# Substitutions in a nanobody against a HEPN domain-containing protein

The target is a HEPN domain-containing protein from Cytophagales: METLQINTTFDKGEEFLAVAHHALNYADQEDTAYMVCTNAKSALSNYLISFLDHYGERVYSEDPEVLLNQCRELSGNYFDLHIHELKRWQNGEIDASINLGKQVVFMAEFARELMVCELI

The starting nanobody, numbered sequentially rather than by an antibody scheme: QVQLQESGGGLVQPGGSLRLSCAASGRTSGIKFVSWFRQAPGKEREFVAVAAWNDDLAFYADSVQGRFTVSRDDAKNTVYLQMNSLKPEDTAVYYCAIISPIGEYEARQYWGQGTQVTVSA

Predicted complex (target, then binder):
Amino acid sequence: METLQINTTFDKGEEFLAVAHHALNYADQEDTAYMVCTNAKSALSNYLISFLDHYGERVYSEDPEVLLNQCRELSGNYFDLHIHELKRWQNGEIDASINLGKQVVFMAEFARELMVCELI
Amino acid sequence: QVQLQESGGGLVQPGGSLRLSCAASGRTSGIKFVSWFRQAPGKEREFVAVAAWNDDLAFYADSVQGRFTVSRDDAKNTVYLQMNSLKPEDTAVYYCAIISPIGEYEARQYWGQGTQVTVSA
């Protein structure tokens, strides 16, 4: 009998993702784009940290690019997410937008499902 | 469980187009993502695209961005990969894969058998 191990970091990912989804329901209101992007990025990071922690890997950053590189080294091409727009936002090159927010929510949800799939 | 059937591969000249299909059957409820991968002879399998099963969002590898597009037909439980402006470097066996839940906190990835795409002058 295999037991799925859910840790505090995974639960934080769930909480951040829920906030991002809630904010998407109010997409036409001021500052909603920033809330979606910020919470979805935090969800993504927490899911990736949870994946790394499950495999006993040391986590030394919350930056999604660093985390994705670590995950790719463990599981090959599954974590080959295209984060170009996310990086531009993090660097201040573009403003938050609902479109970017939807992209980051997608990334977080995909990371969640890969993490759950790999924990079998 | 879930079965995946790819189709639509073939021989095409550079600059041509093909549309691949990935038809899902069996227990398809709960599928959230479909991915396309490809494998050329002597190379490792590489990511091509990932798309939401029930949404229009998709992400593509840099090598195919702007040339390949994922679409779907919900009535047929089928996802398509439209491949335009094909190059010899696109020659590979193309696979679709999905992640499907098998429990509360368990999921399984399923793969199709692959379809051959050959781009030659």
């Amino acid at each position: 009998m295999e037991t799925l191990q859910i840790n505090t970091t995974f639960d934080k990912g769930e909480e951040f993702l829920a906030v991002a989804h809630h904010a998407l329901n109010y997409a036409d209101q001021e500052d909603t784009a920033y809330m979606v992007c910020t919470n979805a990025k935090s969800a993504l990071s927490n899911y990736l940290i949870s994946f790394l922690d499950h495999y006993g890997e040391r986590v030394y950053s919350e930056d999604p690019e660093v985390l994705l590189n670590q995950c790719r080294e463990l599981s090959g091409n599954y974590f080959d997410l295209h984060i170009h727009e996310l990086k531009r936002w993090q660097n201040g090159e573009i403003d938050a937008s609902i479109n970017l927010g939807k992209q980051v929510v997608f990334m977080a949800e995909f990371a969640r499902e890969l993490m759950v799939c790999e924990l079998i | 469980q879930v079965q995946l059937q790819e189709s639509g591969g073939g021989l095409v000249q550079p600059g041509g187009s093909l549309r691949l299909s990935c038809a899902a059957s069996g227990r398809t409820s709960g599928i959230k993502f479909v991915s396309w991968f490809r494998q050329a002879p002597g190379k490792e399998r590489e990511f091509v695209a990932v798309a939401a099963w029930n949404d229009d969002l998709a992400f593509y590898a840099d090598s195919v961005q702007g040339r390949f597009t994922v679409s779907r037909d919900d009535a047929k439980n089928t996802v398509y990969l439209q491949m335009n402006s094909l190059k010899p470097e696109d020659t590979a066996v193309y696979y679709c894969a999905i992640i499907s839940p098998i429990g509360e906190y368990e999921a399984r990835q399923y793969w199709g058998q692959g379809t051959q795409v050959t781009v030659s002058a």

All structures and effects on binding described here are computed predictions, not laboratory measurements.

## Step 1: Ala107 to valine

The starting design, our first baseline, receives valine in place of Ala107, a CDR3 residue that rests against the target's Cys117. Predicted affinity is much lower, and the complex cannot be modelled reliably. Valine branches close to the backbone and may need more room than this spot offers.

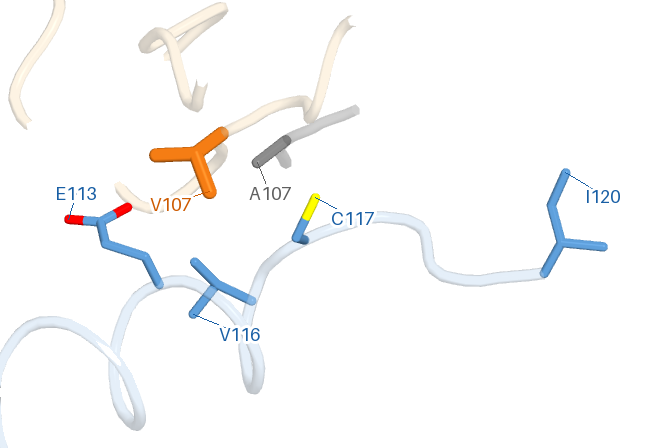
Valine (orange, new) in place of binder Ala107 (gray, old), with target Glu113, Val116, Cys117 and Ile120 in blue. Only one of the repeated predictions is pictured each time, with dashes for its possible hydrogen bonds; only those that persist from model to model count as bonds in the text.

## Step 2: Ala107 to glutamate

The same contact with target Cys117 now gets glutamate in place of Ala107. This is computed to be unfavorable, again with an uncertain binding geometry. The longer side chain may fit poorly, and its charge could repel the target's nearby Glu113.

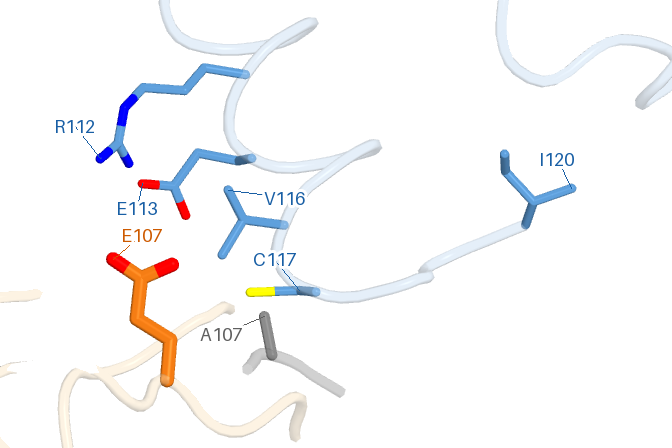
Glutamate at binder position 107, with target Arg112, Glu113, Val116, Cys117 and Ile120.

## Step 3: Ser100 to alanine, Glu104 to arginine

CDR3 takes alanine in place of Ser100 and arginine in place of Glu104; neither original residue touches the target consistently. Predicted affinity is essentially unchanged, so the baseline stays. Ala100 makes no lasting contact, while Arg104 forms a salt bridge with target Asp11. Exposed ion pairs often add little, since water already satisfies both charges.

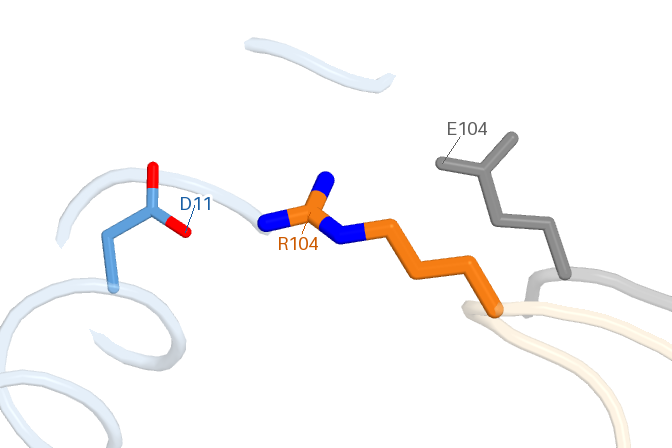
Arginine in place of binder Glu104, with target Asp11.

## Step 4: Lys32 to threonine, Phe59 to valine

This step puts threonine in place of Lys32 in CDR1 and valine in place of Phe59 in CDR2. The lysine lies against target Glu113 and forms a salt bridge with it, but also sits near the like-charged Arg112. The phenylalanine contacts target Gln103, Phe106 and Met107.

The variant performs about like the baseline in silico and is not kept. Thr32 only grazes Glu113, and Val59 meets target His82 and Phe106. The salt bridge appears dispensable here, perhaps because losing it also relieves repulsion from Arg112.

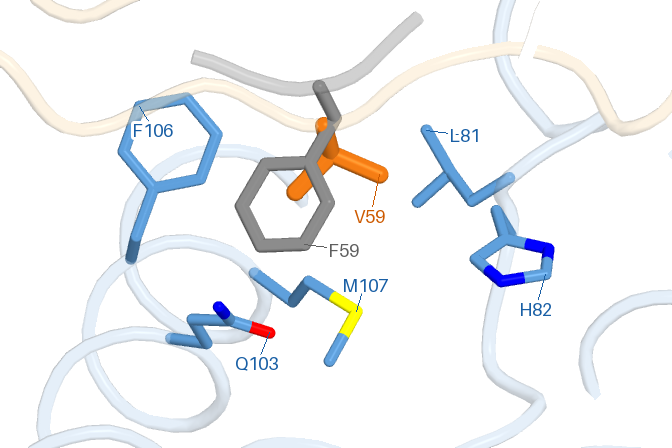
Valine in place of binder Phe59, with target Leu81, His82, Gln103, Phe106 and Met107.

## Step 5: Lys32 to arginine, Leu57 to glutamate

Arginine in place of Lys32, the partner of target Glu113, comes with glutamate in place of Leu57, a CDR2 residue lying against target Lys102. The result is a predicted loss, with no dependable model of the complex. Either arginine's larger head or the loss of leucine's nonpolar surface could be responsible.

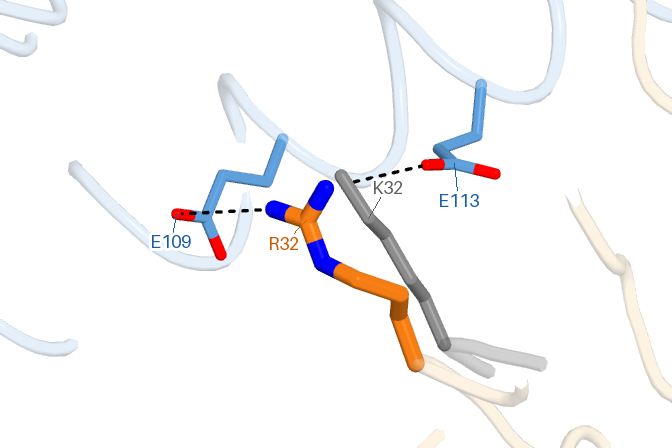
Arginine in place of binder Lys32, with target Glu109 and Glu113.

## Step 6: Lys32 to alanine, Tyr105 to leucine

Alanine in place of Lys32 removes the charge facing target Glu113, and leucine in place of Tyr105 removes a CDR3 ring that touches target Ile6. Together they are expected to reduce affinity sharply, and the binder's placement becomes doubtful. Since position 32 accepted threonine, suspicion falls on the missing ring, although neither substitution is tested alone.

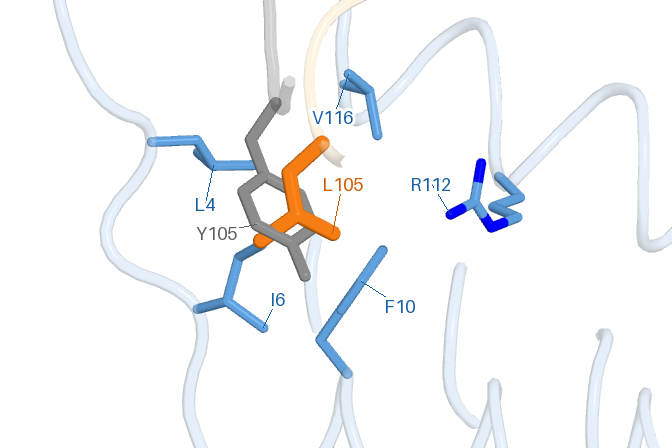
Leucine in place of binder Tyr105, with target Leu4, Ile6, Phe10, Arg112 and Val116.

## Step 7: Lys32 to tryptophan

Tryptophan in place of Lys32 brings a large aromatic group to the position beside target Arg112 and Glu113. It underperforms badly in silico and yields no trustworthy complex. Given the threonine variant, rigid bulk is a likelier cause than lost charge.

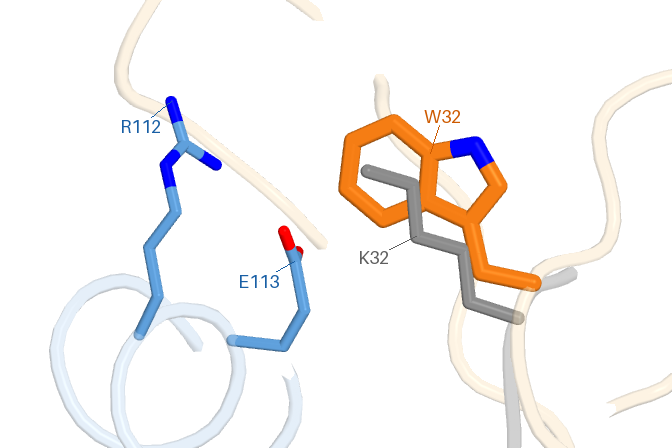
Tryptophan in place of binder Lys32, with target Arg112 and Glu113.

## Step 8: Ile102 to leucine, Ala107 to valine

Here CDR3 has leucine in place of Ile102, which lacks a stable target contact, and valine in place of Ala107, next to target Cys117. Predicted affinity is lower than the baseline's, and the docking is uncertain. Valine was already unfavorable alone, so it probably explains this loss too.

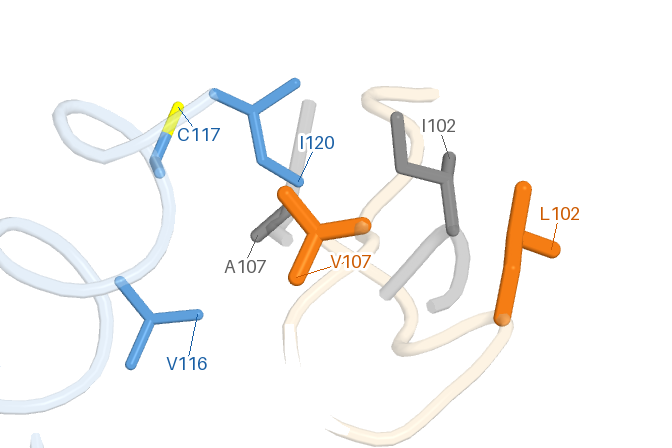
Leucine and valine at binder positions 102 and 107, with target Val116, Cys117 and Ile120.

## Step 9: Leu57 to alanine, Arg108 to tyrosine

Alanine in place of Leu57 shortens the side chain touching target Lys102. Tyrosine in place of Arg108 alters a CDR3 residue that just brushes target Cys117 and Ile120. The pair is computed to be unfavorable. Ala57 contacts target Phe106 instead, and Tyr108 finds no regular partner. Reduced packing at 57 may contribute, but the two effects cannot be separated.

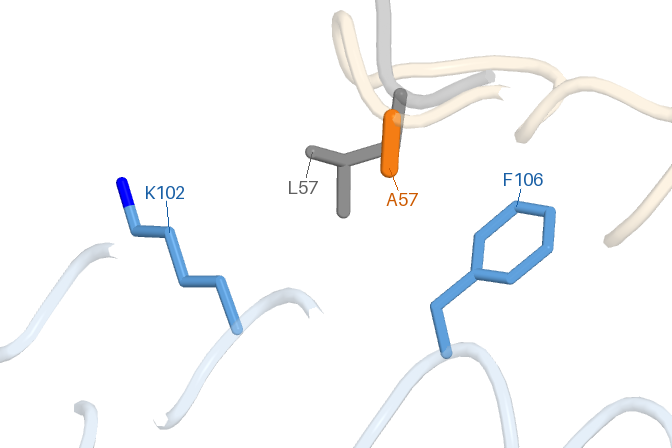
Alanine in place of binder Leu57, with target Lys102 and Phe106.

## Step 10: Leu57 to phenylalanine, Ile99 to methionine

Phenylalanine in place of Leu57, by target Lys102, accompanies methionine in place of Ile99, a CDR3 residue nestled against target Phe110, Glu113 and Leu114. A large predicted loss follows, leaving the binding mode unresolved. Both newcomers are hydrophobic, which suggests that shape matters at one or both sites.

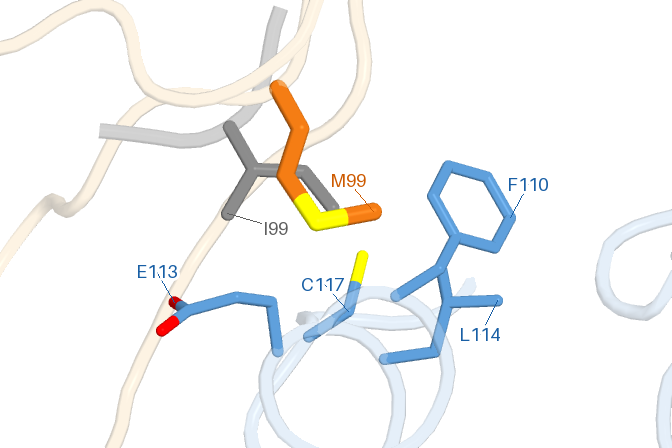
Methionine in place of binder Ile99, with target Phe110, Glu113, Leu114 and Cys117.

## Step 11: Leu57 to phenylalanine, Ile99 to lysine

Phenylalanine in place of Leu57 returns, now with lysine in place of Ile99, opposite target Phe110, Glu113 and Leu114. Predicted affinity is again far lower, without a reliable complex. Burying a charge against Phe110 and Leu114 would be costly, but this step and the previous one share Phe57, which could account for both losses.

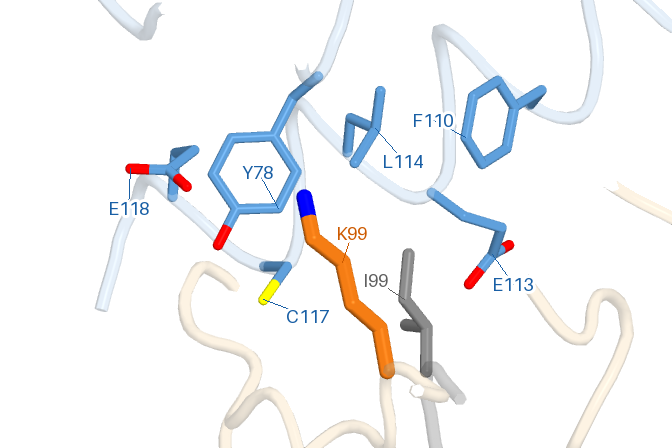
Lysine in place of binder Ile99, overlaid on the baseline pose, with target Tyr78, Phe110, Glu113, Leu114, Cys117 and Glu118.

## Step 12: Ala107 to serine, Gln109 to arginine

The binder receives serine in place of Ala107, beside target Cys117, and arginine in place of Gln109, a CDR3 residue resting on target Tyr78. This variant outperforms the baseline in silico and replaces it.

Ser107 hydrogen-bonds to target Glu113 and touches Val116, while Arg109 forms a salt bridge with target Asp80. The binder's framework Phe37 also reaches Asp80, and its Phe59 leaves target Met107. Serine plausibly suits a spot where larger residues fare poorly because it adds a hydrogen-bond donor with little bulk. Either substitution, or both, may supply the gain.

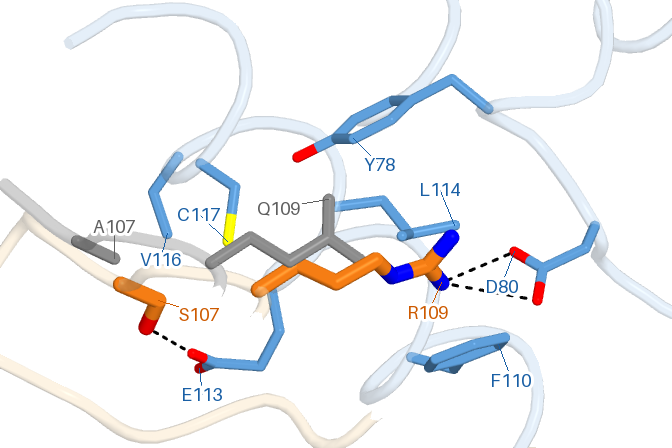
Serine and arginine at binder positions 107 and 109, with target Tyr78, Asp80, Phe110, Glu113, Leu114, Val116 and Cys117.

## Step 13: Ile102 to proline, Ser107 to isoleucine

The new baseline takes proline in place of Ile102, which has no persistent target contact, and isoleucine in place of Ser107, which engages target Glu113 and Val116. The combination is computed to be strongly unfavorable, and no credible pose emerges. Isoleucine gives up the hydrogen bond and branches as valine does; proline may also distort the loop.

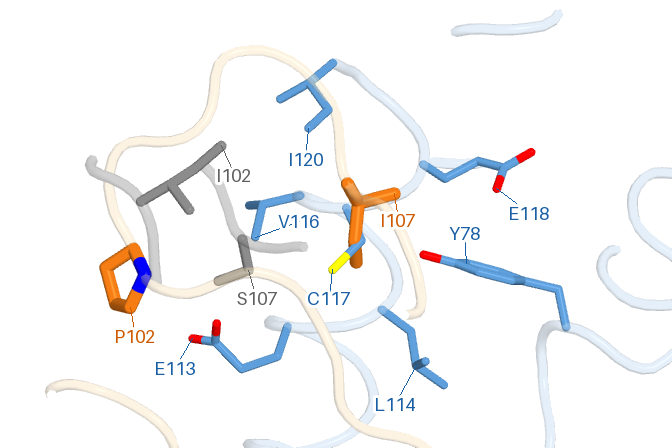
Proline and isoleucine at binder positions 102 and 107, overlaid on the baseline pose, with target Tyr78, Glu113, Leu114, Val116, Cys117, Glu118 and Ile120.

## Step 14: Ala52 to tyrosine

Tyrosine in place of Ala52 enlarges a CDR2 side chain that touches target Phe106. The predicted gain is large, and Tyr52 joins the baseline. It keeps the Phe106 contact, extends to target Glu109 and hydrogen-bonds to it. Alanine probably leaves unused space here, which tyrosine fills with a ring for the aromatic neighbor and a hydroxyl for the acidic one.

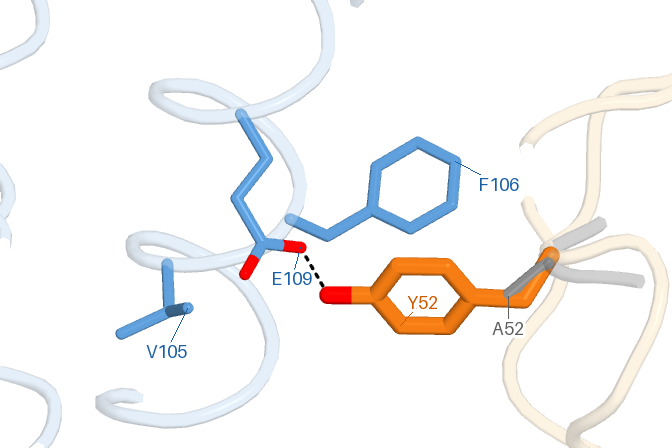
Tyrosine in place of binder Ala52, with target Val105, Phe106 and Glu109.

## Step 15: Asp55 to glutamate, Pro101 to valine

Glutamate in place of Asp55 in CDR2 is paired with valine in place of Pro101 in CDR3. Neither original residue holds a contact with the target. The pair is expected to enhance affinity, and both are carried forward.

Glu55 still has no consistent partner, but Val101 settles against target Glu113 as the binder's Ile99 lets go of it. Elsewhere, binder Lys32 gains a salt bridge with target Glu109, and binder Ser35 meets target Asp80. Removing proline's backbone constraint may let CDR3 seat better, though a contribution from Glu55 cannot be excluded.

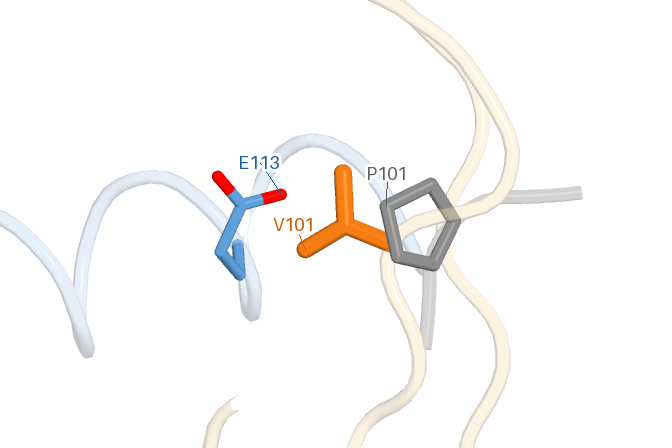
Valine in place of binder Pro101, with target Glu113.

## Step 16: Phe33 to methionine, Ala51 to phenylalanine

Methionine in place of Phe33 changes a CDR1 residue that contacts target Phe106, Glu109, Phe110 and Glu113. Phenylalanine in place of Ala51 changes a CDR2 residue only marginally touching Phe106. Predicted affinity is much lower, so the baseline stands.

The binder adopts a different pose, with Met33 against target Asp80, Leu81 and His82, and Phe51 making no stable contact. Losing a central aromatic anchor is a plausible cause, although the bulk at 51 could also disturb the binder.

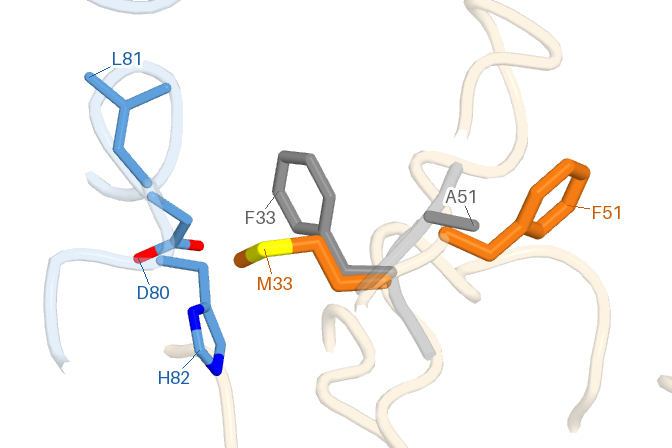
Methionine and phenylalanine at binder positions 33 and 51, with the baseline binder overlaid on the variant's pose and target Asp80, Leu81 and His82 drawn.

## The resulting design

The best design comes from step 15 and carries Tyr52, Glu55, Val101, Ser107 and Arg109. Its predicted affinity is much higher than the starting design's, and its interface is modelled with confidence.

Its sequence is: QVQLQESGGGLVQPGGSLRLSCAASGRTSGIKFVSWFRQAPGKEREFVAVAYWNEDLAFYADSVQGRFTVSRDDAKNTVYLQMNSLKPEDTAVYYCAIISVIGEYESRRYWGQGTQVTVSA

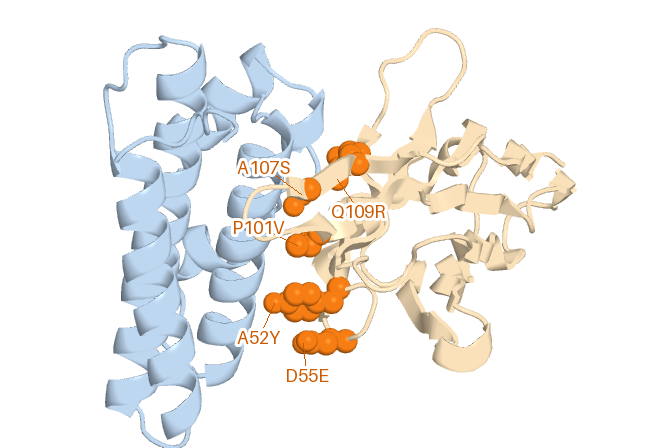
The final complex, with the target in pale blue, the binder in pale orange and side chains that differ from the start as orange spheres.

## What the target wants from a binder

The predictions favor aromatic and hydrophobic cover for the target's helical Phe106, Phe110 and Leu114, supplied by binder Phe33, Val50, Tyr52, Leu57, Phe59 and Ile99. Binder Tyr105 adds a ring against target Ile6 and Phe10, and Val101 packs against target Glu113.

They also favor polar partners for the surrounding acidic residues. Target Glu109 pairs with binder Tyr52 and Lys32, target Glu113 with a small hydroxyl residue at binder position 107, and target Asp80 with binder Arg109 and Ser35. Tyrosine at 52, offering both packing and a hydrogen bond, is the best-supported single substitution.

The predictions argue against tryptophan at binder position 32 and against branched or acidic residues at 107. Replacing binder Phe33, Leu57, Ile99 or Tyr105 also looks risky, though that evidence comes only from paired substitutions.